The target is an acetyltransferase from Actinomycetes.

Target sequence: MDAELDLQVRGELADAELEALHAVAFGHPPGATPWRERLAEHSLTWVTARVGGRLVGFVNVIGDGGAHAILLDTCVAPDAQGRGVGRALVAAAAEESRRAGCHWLHADYEPRLVDFYEGACGMQHSEAGLLQLV

Starting nanobody binder, numbered sequentially along the chain: EVQLVESGGGLVQAGGSLRLSCAASGSIGSIYATGWYRQAPGKQRVVVASIYNDGYTLYSNSVKGRFTISRDNAKNTVYLQMNSLKPEDTAVYYCWLLTEDNQVYWGQGTQVTVSS

The two are predicted to dock like this:
């Protein structure tokens, strides 16, 4: 695909387009998630990726004003995968987290994504835990 | 209020074909995306195919090349043509619709059973 990738820090988006992308990327049915409201209230920053105006990528970052930021909701549309979109999203999120004063960007990912996060994105392996609450 | 009604399900032998339809009624407004999910017994509901307002289509890997999604905007109907059906395609098929103002609607589902 030769269309130019357009990355926007805190890019404008509609709830429906992000819901559709997120549902496909994470394999869940779409719901009526209030993405814009959630991002406005809880996000440190986010990044959108577009090709020809269509939302093909997204990443969210949360933080509490301290030295740590957490990477969430990394999405790349199936037909945009393998073209560096995910790496570019994470790199932009990392730079914005650094500008916000963070020293560390954290992610939690399944073992099949190690080559992406540790290899392509340069993250250090770290021990993490998940406690199921429901 | 929007209602979605699926039709076209049934029993078919492996290698056969079915065509599902999902008719939307009511004041739909601006549609962003519509499509099909399916749920096999004991499994969670998973994507089959989607069609967006600009005509872009997306398929799960398990159905790509065998299923085709299409729509008729004049009739507010989305279709799923299912060819080369396999027993693992057996599921309840649900149509869904997502509006540009972020409302989601689901049909009640239609059973597809593929016998060997």
């Amino acid at each position: 695909m030769d269309a130019e990738l357009d990355l926007q820090v805190r890019g404008e988006l509609a709830d429906a387009e992000l819901e559709a992308l997120h549902a496909v990327a994470f394999g869940h049915p779409p719901g009526a998630t209030p993405w814009r409201e959630r991002l406005a209230e809880h996000s440190l920053t986010w990044v959108t990726a577009r090709v020809g105006g269509r939302l093909v990528g997204f990443v969210n970052v949360i933080g509490d004003g301290g030295a740590h930021a957490i990477l969430l909701d990394t999405c790349v549309a199936p037909d945009a995968q393998g073209r560096g979109v995910g790496r570019a999203l994470v790199a932009a999120a990392a730079e914005e987290s650094r500008r916000a004063g963070c020293h560390w960007l954290h992610a939690d990912y399944e073992p099949r994504l190690v080559d992406f996060y540790e290899g392509a994105c340069g993250m250090q392996h770290s021990e993490a835990g998940l406690l199921q609450l429901v | 209020e929007v209602q979605l009604v699926e039709s076209g399900g049934g029993l078919v032998q492996a290698g056969g074909s079915l065509r599902l339809s999902c008719a939307a009624s009511g004041s739909i407004g601006s549609i962003y995306a519509t499509g099909w999910y399916r749920q096999a017994p004991g499994k969670q509901r998973v994507v089959v195919a989607s069609i967006y307002n600009d005509g872009y289509t997306l398929y799960s890997n398990s159905v790509k090349g065998r299923f085709t999604i299409s729509r008729d905007n004049a009739k507010n109907t989305v279709y799923l043509q299912m060819n080369s059906l396999k027993p693992e395609d057996t599921a309840v098929y649900y149509c869904w619709l997502l509006t540009e103002d972020n409302q989601v609607y689901w049909g009640q589902g239609t059973q597809v059973t593929v016998s060997s």

All structures and all effects on binding described here are computed, not measured.

Consider mutating the binder's Tyr32 to Phe and Leu58 to Ser. In the starting design, which serves as the reference, Tyr32 in CDR1 rests on the target's helical Ala16, Glu17 and Ala20, and Leu58 in CDR2 on its Val24 and Pro78. The pair is predicted to hurt binding. Phe32 keeps the tyrosine's partners and binder Leu98 gains target Glu19, but Ser58 only grazes Val24 and Pro78. That thinner packing may be the cost.

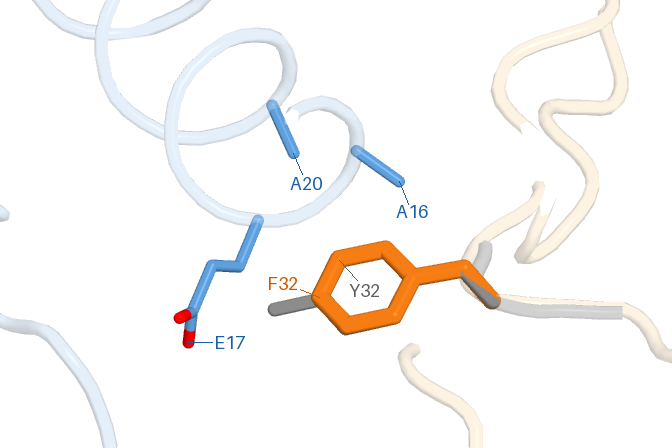
Binder Tyr32 to Phe beside target Ala16, Glu17 and Ala20, with the old side chain gray, the new one orange and the target blue. Throughout, dashed lines are the polar contacts of just the one model drawn; only those that persist from model to model count as bonds in the text.

The next mutant changes Tyr52 to Gln in CDR2 and Thr99 to Glu in CDR3, where the old residues skim target Ala20 and Ala16, respectively. It should bind less avidly than the reference. Both new side chains remain marginal. In the binder's framework, Val47 gains target His28, while Tyr37 loses Pro30 and its hydrogen bond to the His28 backbone. Neither mutation can be singled out.

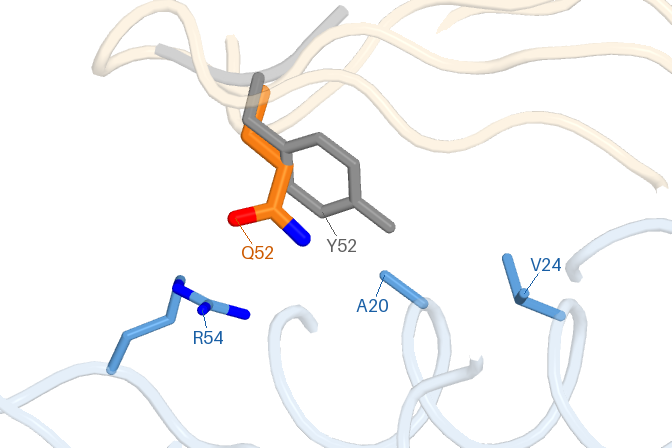
Tyr52 to Gln, with target Ala20, Val24 and Arg54.

Leu58 to Asp, paired with Thr99 to Phe, alters the binder's contact with target Val24 and Pro78 and its slight touch on Ala16. In the prediction, this mutant looks like an even trade. Asp58 holds on to Val24, although it lies near the like-charged target Asp79, and Phe99 hardly reaches Ala16. Binder Tyr37 and Val47 trade contacts as before, so that shift need not be harmful.

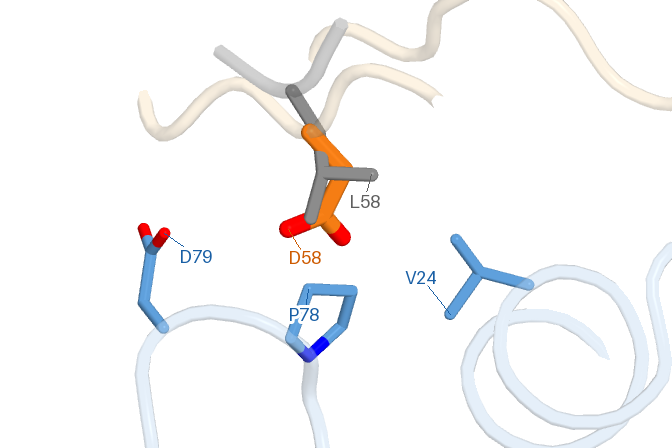
Leu58 to Asp, with target Val24, Pro78 and Asp79.

Changing Tyr32 to Trp and Leu58 to Val affects the binder's packing on both the target's Ala16 helix and its Val24 and Pro78 patch. The computed hold on the target is much looser. No reliable bound arrangement emerges. The larger indole might crowd the helix, but the shorter valine could also contribute.

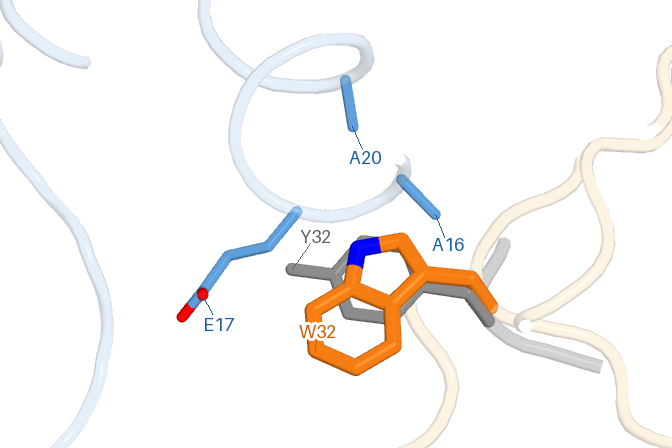
Tyr32 to Trp, with target Ala16, Glu17 and Ala20.

Another mutant combines Tyr32 to Phe, at the target's Ala16, Glu17 and Ala20, with Tyr52 to Asn, at the fringe of Ala20. The predicted verdict is strongly unfavorable. Phe32 preserves its contacts and binder Leu98 again reaches target Glu19, whereas Asn52 finds no lasting partner. A small polar residue may leave unfilled space at position 52.

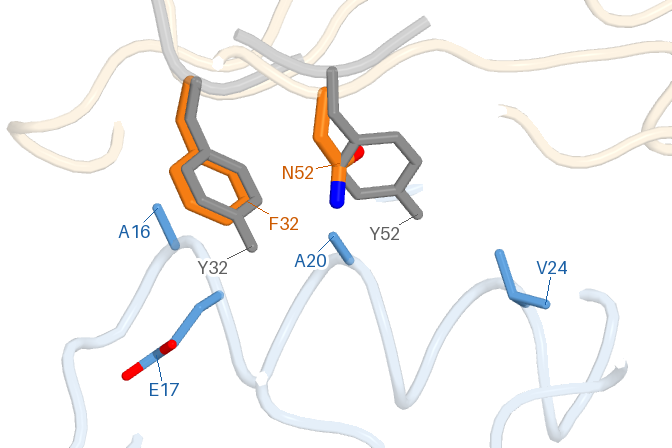
Tyr32 to Phe and Tyr52 to Asn, with target Ala16, Glu17, Ala20 and Val24.

Mutating binder Thr99 to Ser removes a methyl group from a residue that scarcely meets target Ala16. The modelled grip is about as tight as before. Serine is equally peripheral, which suggests that the methyl does little at the interface.

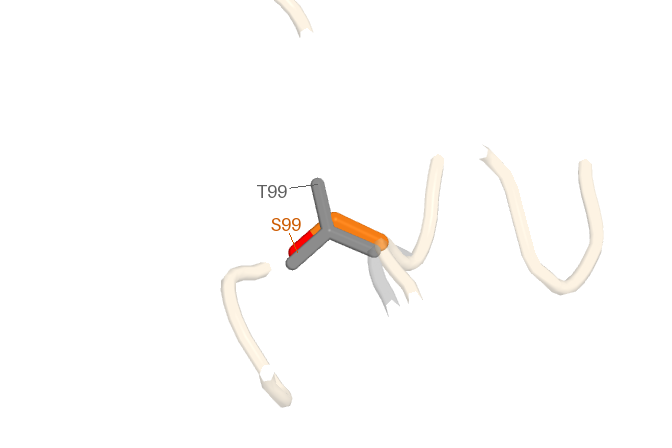
Thr99 to Ser, with no target residue near enough to be drawn.

Now take Asn102 to Trp in the binder's CDR3. The asparagine lies against target Asp15 and Ala32 and hydrogen-bonds to the backbone of Thr33. The mutation is predicted to hurt binding severely. The complex cannot be modelled with confidence, plausibly because a bulky ring cannot reproduce the fit of a small amide between helix and loop.

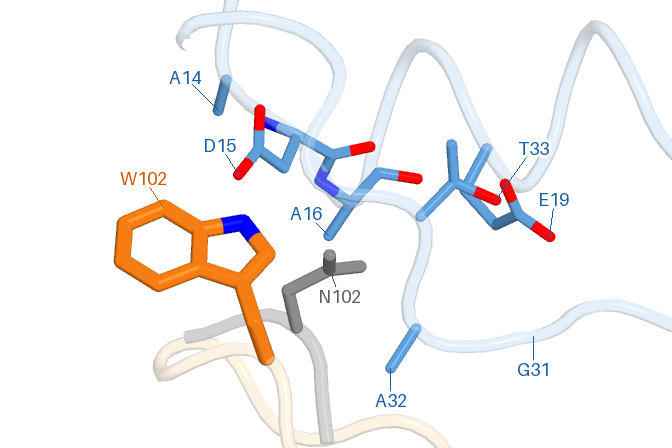
Asn102 to Trp, overlaid on the reference pose, with target Asp15, Ala16, Ala32 and Thr33.

Leu58 to Ser, made alone, shortens the binder side chain that covers target Val24 and Pro78. This mutant should bind less avidly than the reference. Ser58 merely brushes Pro78 and loses Val24, and binder Arg45 loses target Pro29. Leaving the nonpolar Val24 uncovered is a likely cause.

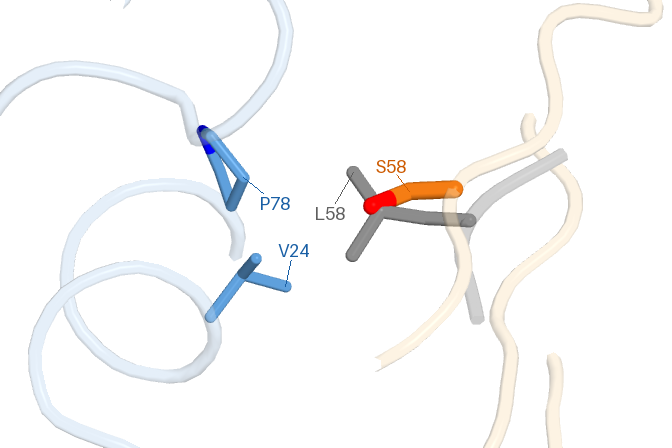
Leu58 to Ser, with target Val24 and Pro78.

Asp54 to Gln in CDR2 comes together with Thr99 to Phe. Binder Asp54 lightly touches the target's Arg54, on a strand, and Thr99 lightly touches Ala16. The mutant looks like a large step backward in predicted binding. Gln54 has no persistent contact, and Phe99 stays marginal. Since Phe99 was tolerated in an earlier pair, suspicion falls on the loss of negative charge near the arginine.

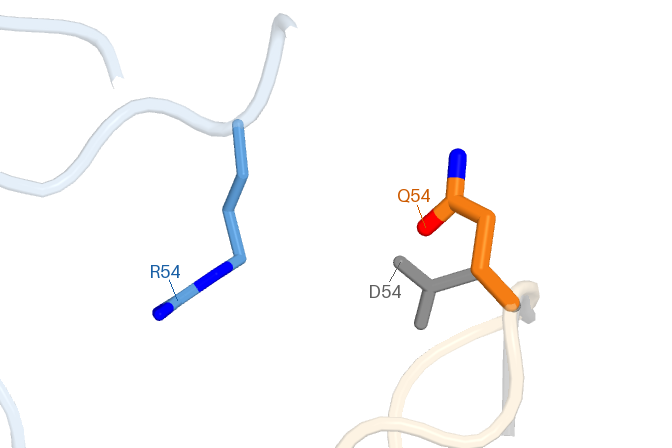
Binder Asp54 to Gln, with target Arg54.

Tyr56 to Arg and Leu58 to Ile both alter the binder's CDR2. Tyr56 lies against target Arg54 and Asp79 and hydrogen-bonds to the latter, while Leu58 covers Val24 and Pro78. The computed hold is looser. Arg56 gives up Asp79 and brings its positive charge close to Arg54, and Ile58 retains only Val24. Repulsion and the missing hydrogen bond may both matter.

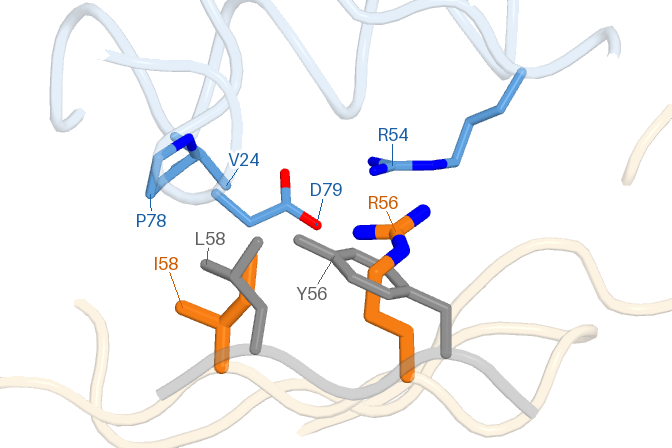
Tyr56 to Arg and Leu58 to Ile, with target Val24, Arg54, Pro78 and Asp79.

Tyr56 to Asp, with Thr99 to Trp, replaces the binder's ring at target Arg54 and Asp79 and enlarges the residue at the edge of Ala16. The predicted verdict is heavily unfavorable. No trustworthy pose is found. Aspartate lacks the ring's reach and could repel Asp79, although the tryptophan's share is unknown.

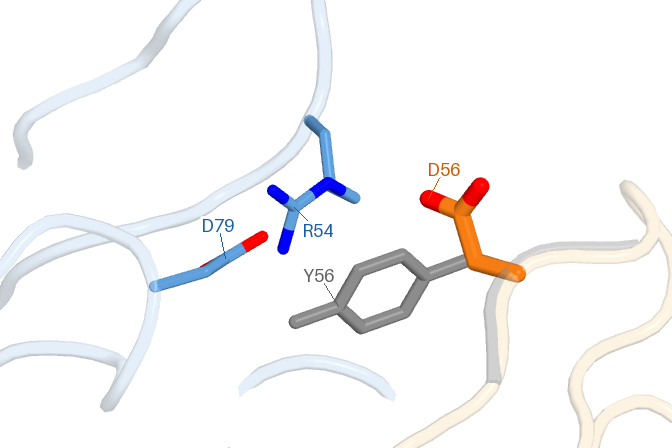
Tyr56 to Asp, overlaid on the reference pose, with target Arg54 and Asp79.

Binder Asn102 to Tyr puts a phenol where the amide meets target Asp15, Ala32 and the Thr33 backbone. The expected grip is far looser than before. The binder has no well-defined placement, which suggests that a hydroxyl on a large ring cannot stand in for the compact amide.

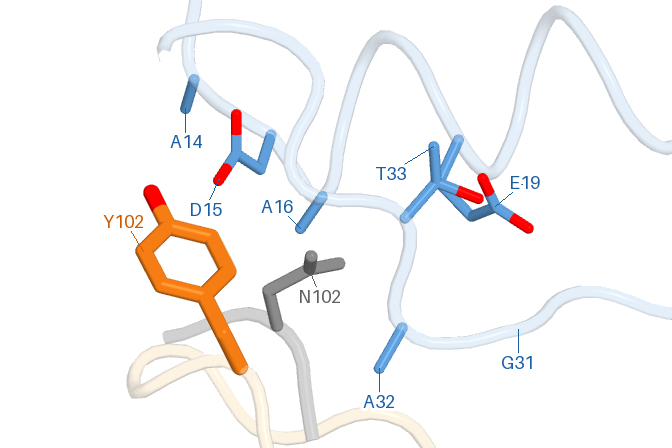
Asn102 to Tyr, overlaid on the reference pose, with target Asp15, Ala16, Ala32 and Thr33.

Consider Asn102 to Lys, a flexible, positive replacement for the binder residue that touches target Asp15 and Ala32 and bonds to Thr33. It is predicted to hurt binding greatly. Again the pose is uncertain, despite the nearby acidic Asp15. Size and hydrogen-bond geometry seem to matter more here than opposite charge.

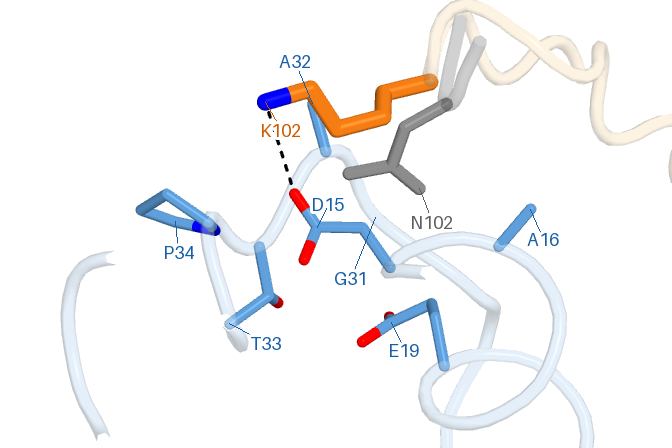
Asn102 to Lys, with target Asp15, Glu19, Ala32 and Thr33.

Tyr32 to His places a smaller, more polar ring where the binder meets target Ala16, Glu17 and Ala20. The mutant should bind less avidly than the reference. His32 keeps Ala16 and Glu17 but loses Ala20, so it probably covers the helix's nonpolar face less well.

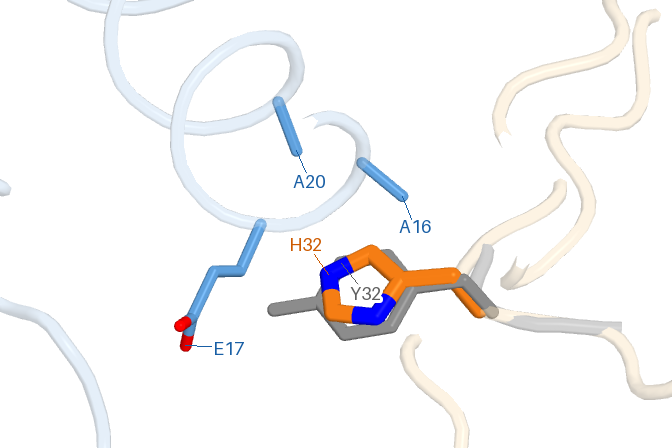
Tyr32 to His, with target Ala16, Glu17 and Ala20.

Tyr52 to Trp is combined with Leu58 to Ser. Binder Tyr52 only skims target Ala20, while Leu58 sits on Val24 and Pro78. The mutant looks like an improvement in predicted binding and becomes the reference. Trp52 spreads across Ala20, Leu21, Val24 and Arg54, and Ser58 now rests on Val24. Binder Val47 gains target Gly27, His28 and Pro29, as Tyr37 gives up Pro30 and its His28 hydrogen bond. Because Ser58 alone was unfavorable, the gain probably comes from the broad indole filling a largely nonpolar patch.

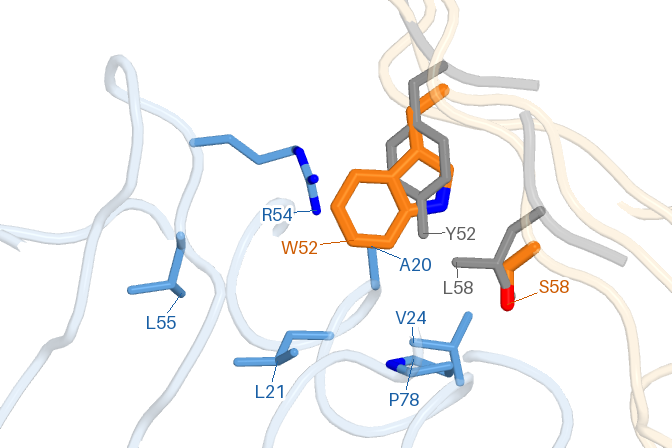
Tyr52 to Trp and Leu58 to Ser, with target Ala20, Leu21, Val24, Arg54 and Pro78.

In this new reference, Ser58 to Asn lengthens a binder residue that touches target Val24. The computed hold is neither tighter nor looser, so serine stays. Asn58 makes the same contact, and its amide appears to add nothing.

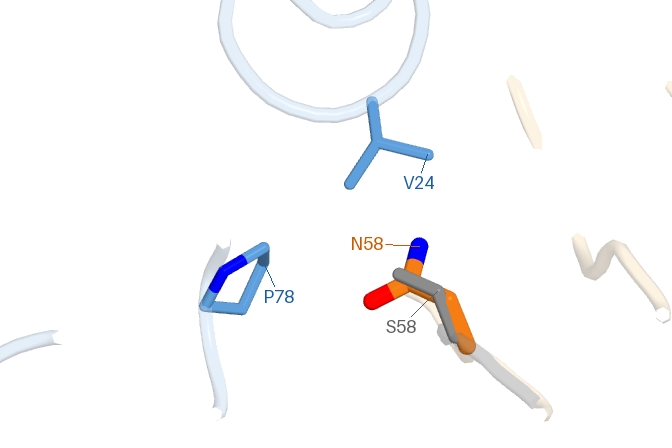
Ser58 to Asn, with target Val24 and Pro78.

Tyr32 to Phe, now made alone in the binder carrying Trp52 and Ser58, removes the hydroxyl from the ring on target Ala16, Glu17 and Ala20. The predicted verdict is favorable, and this mutant becomes the reference. The contacts are unchanged and do not explain the gain, though a less polar ring may suit the alanines. The earlier losses involving Phe32 may therefore reflect its companion mutations.

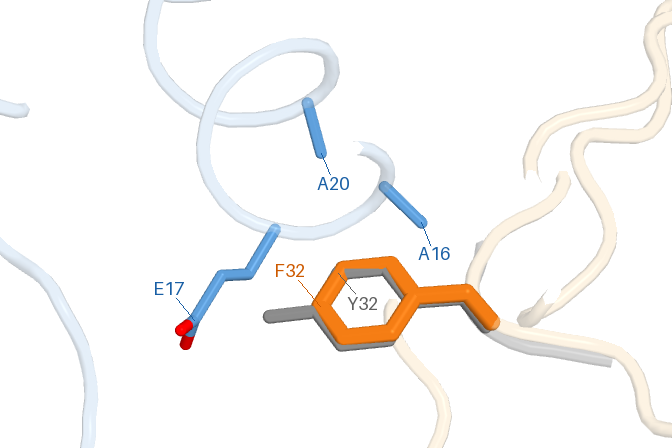
Tyr32 to Phe, with target Ala16, Glu17 and Ala20.

Tyr56 to Ile and Val104 to Gly act on separate parts of the binder. Tyr56 engages target Arg54 and Asp79, while Val104 in CDR3 lies along Pro30, Gly31 and Ala32. The modelled grip is far looser than before, and the reference stands. No dependable pose results. Isoleucine cannot hydrogen-bond to Asp79 and glycine has no side chain to pack, so either could be responsible.

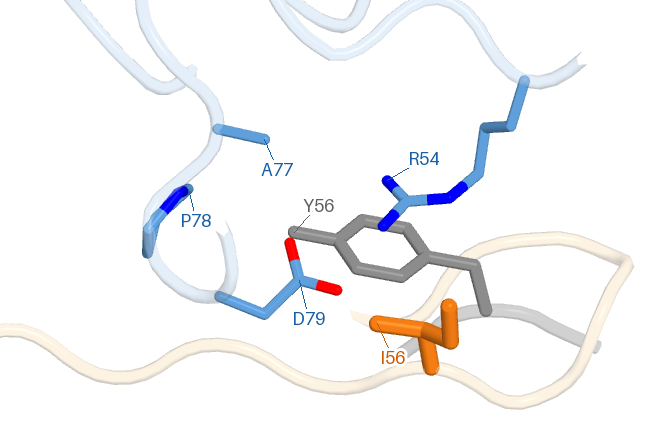
Tyr56 to Ile, with target Arg54, Ala77, Pro78 and Asp79.

The best design carries Tyr32 to Phe, Tyr52 to Trp and Leu58 to Ser. It has a confidently modelled interface and is predicted to bind far better than the starting nanobody.

Final sequence: EVQLVESGGGLVQAGGSLRLSCAASGSIGSIFATGWYRQAPGKQRVVVASIWNDGYTSYSNSVKGRFTISRDNAKNTVYLQMNSLKPEDTAVYYCWLLTEDNQVYWGQGTQVTVSS

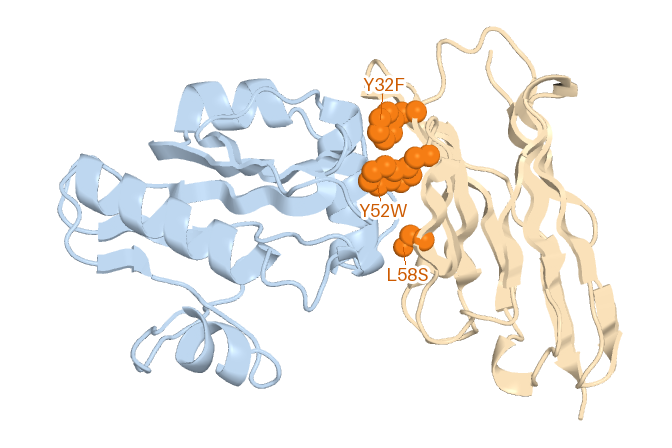
The final complex, with the target pale blue, the binder pale orange and the mutated side chains as orange spheres.

The predictions favor nonpolar aromatic cover for the target helix running from Ala16 to Val24: Phe at binder position 32, Trp at 52, and Leu98 alongside. With Trp52 present, Ser or Asn suffices at 58, while Thr or Ser serves at the peripheral position 99. The target's proline-rich loop is met by binder Tyr37, Val47, Trp96, Val104 and Trp106, most of which were never varied.

At the polar sites, the predictions favor keeping binder Asn102 for the Thr33 backbone, Tyr56 for Asp79, and Asp54, which forms a salt bridge with target Arg54 in the final model. They argue against large or long residues at 102, His at 32, and Ser at 58 on its own. Less certainly, because these mutations came only in pairs, they also disfavor Trp at 32, polar amides at 52, Gly at 104, and losing either the charge at 54 or the tyrosine at 56.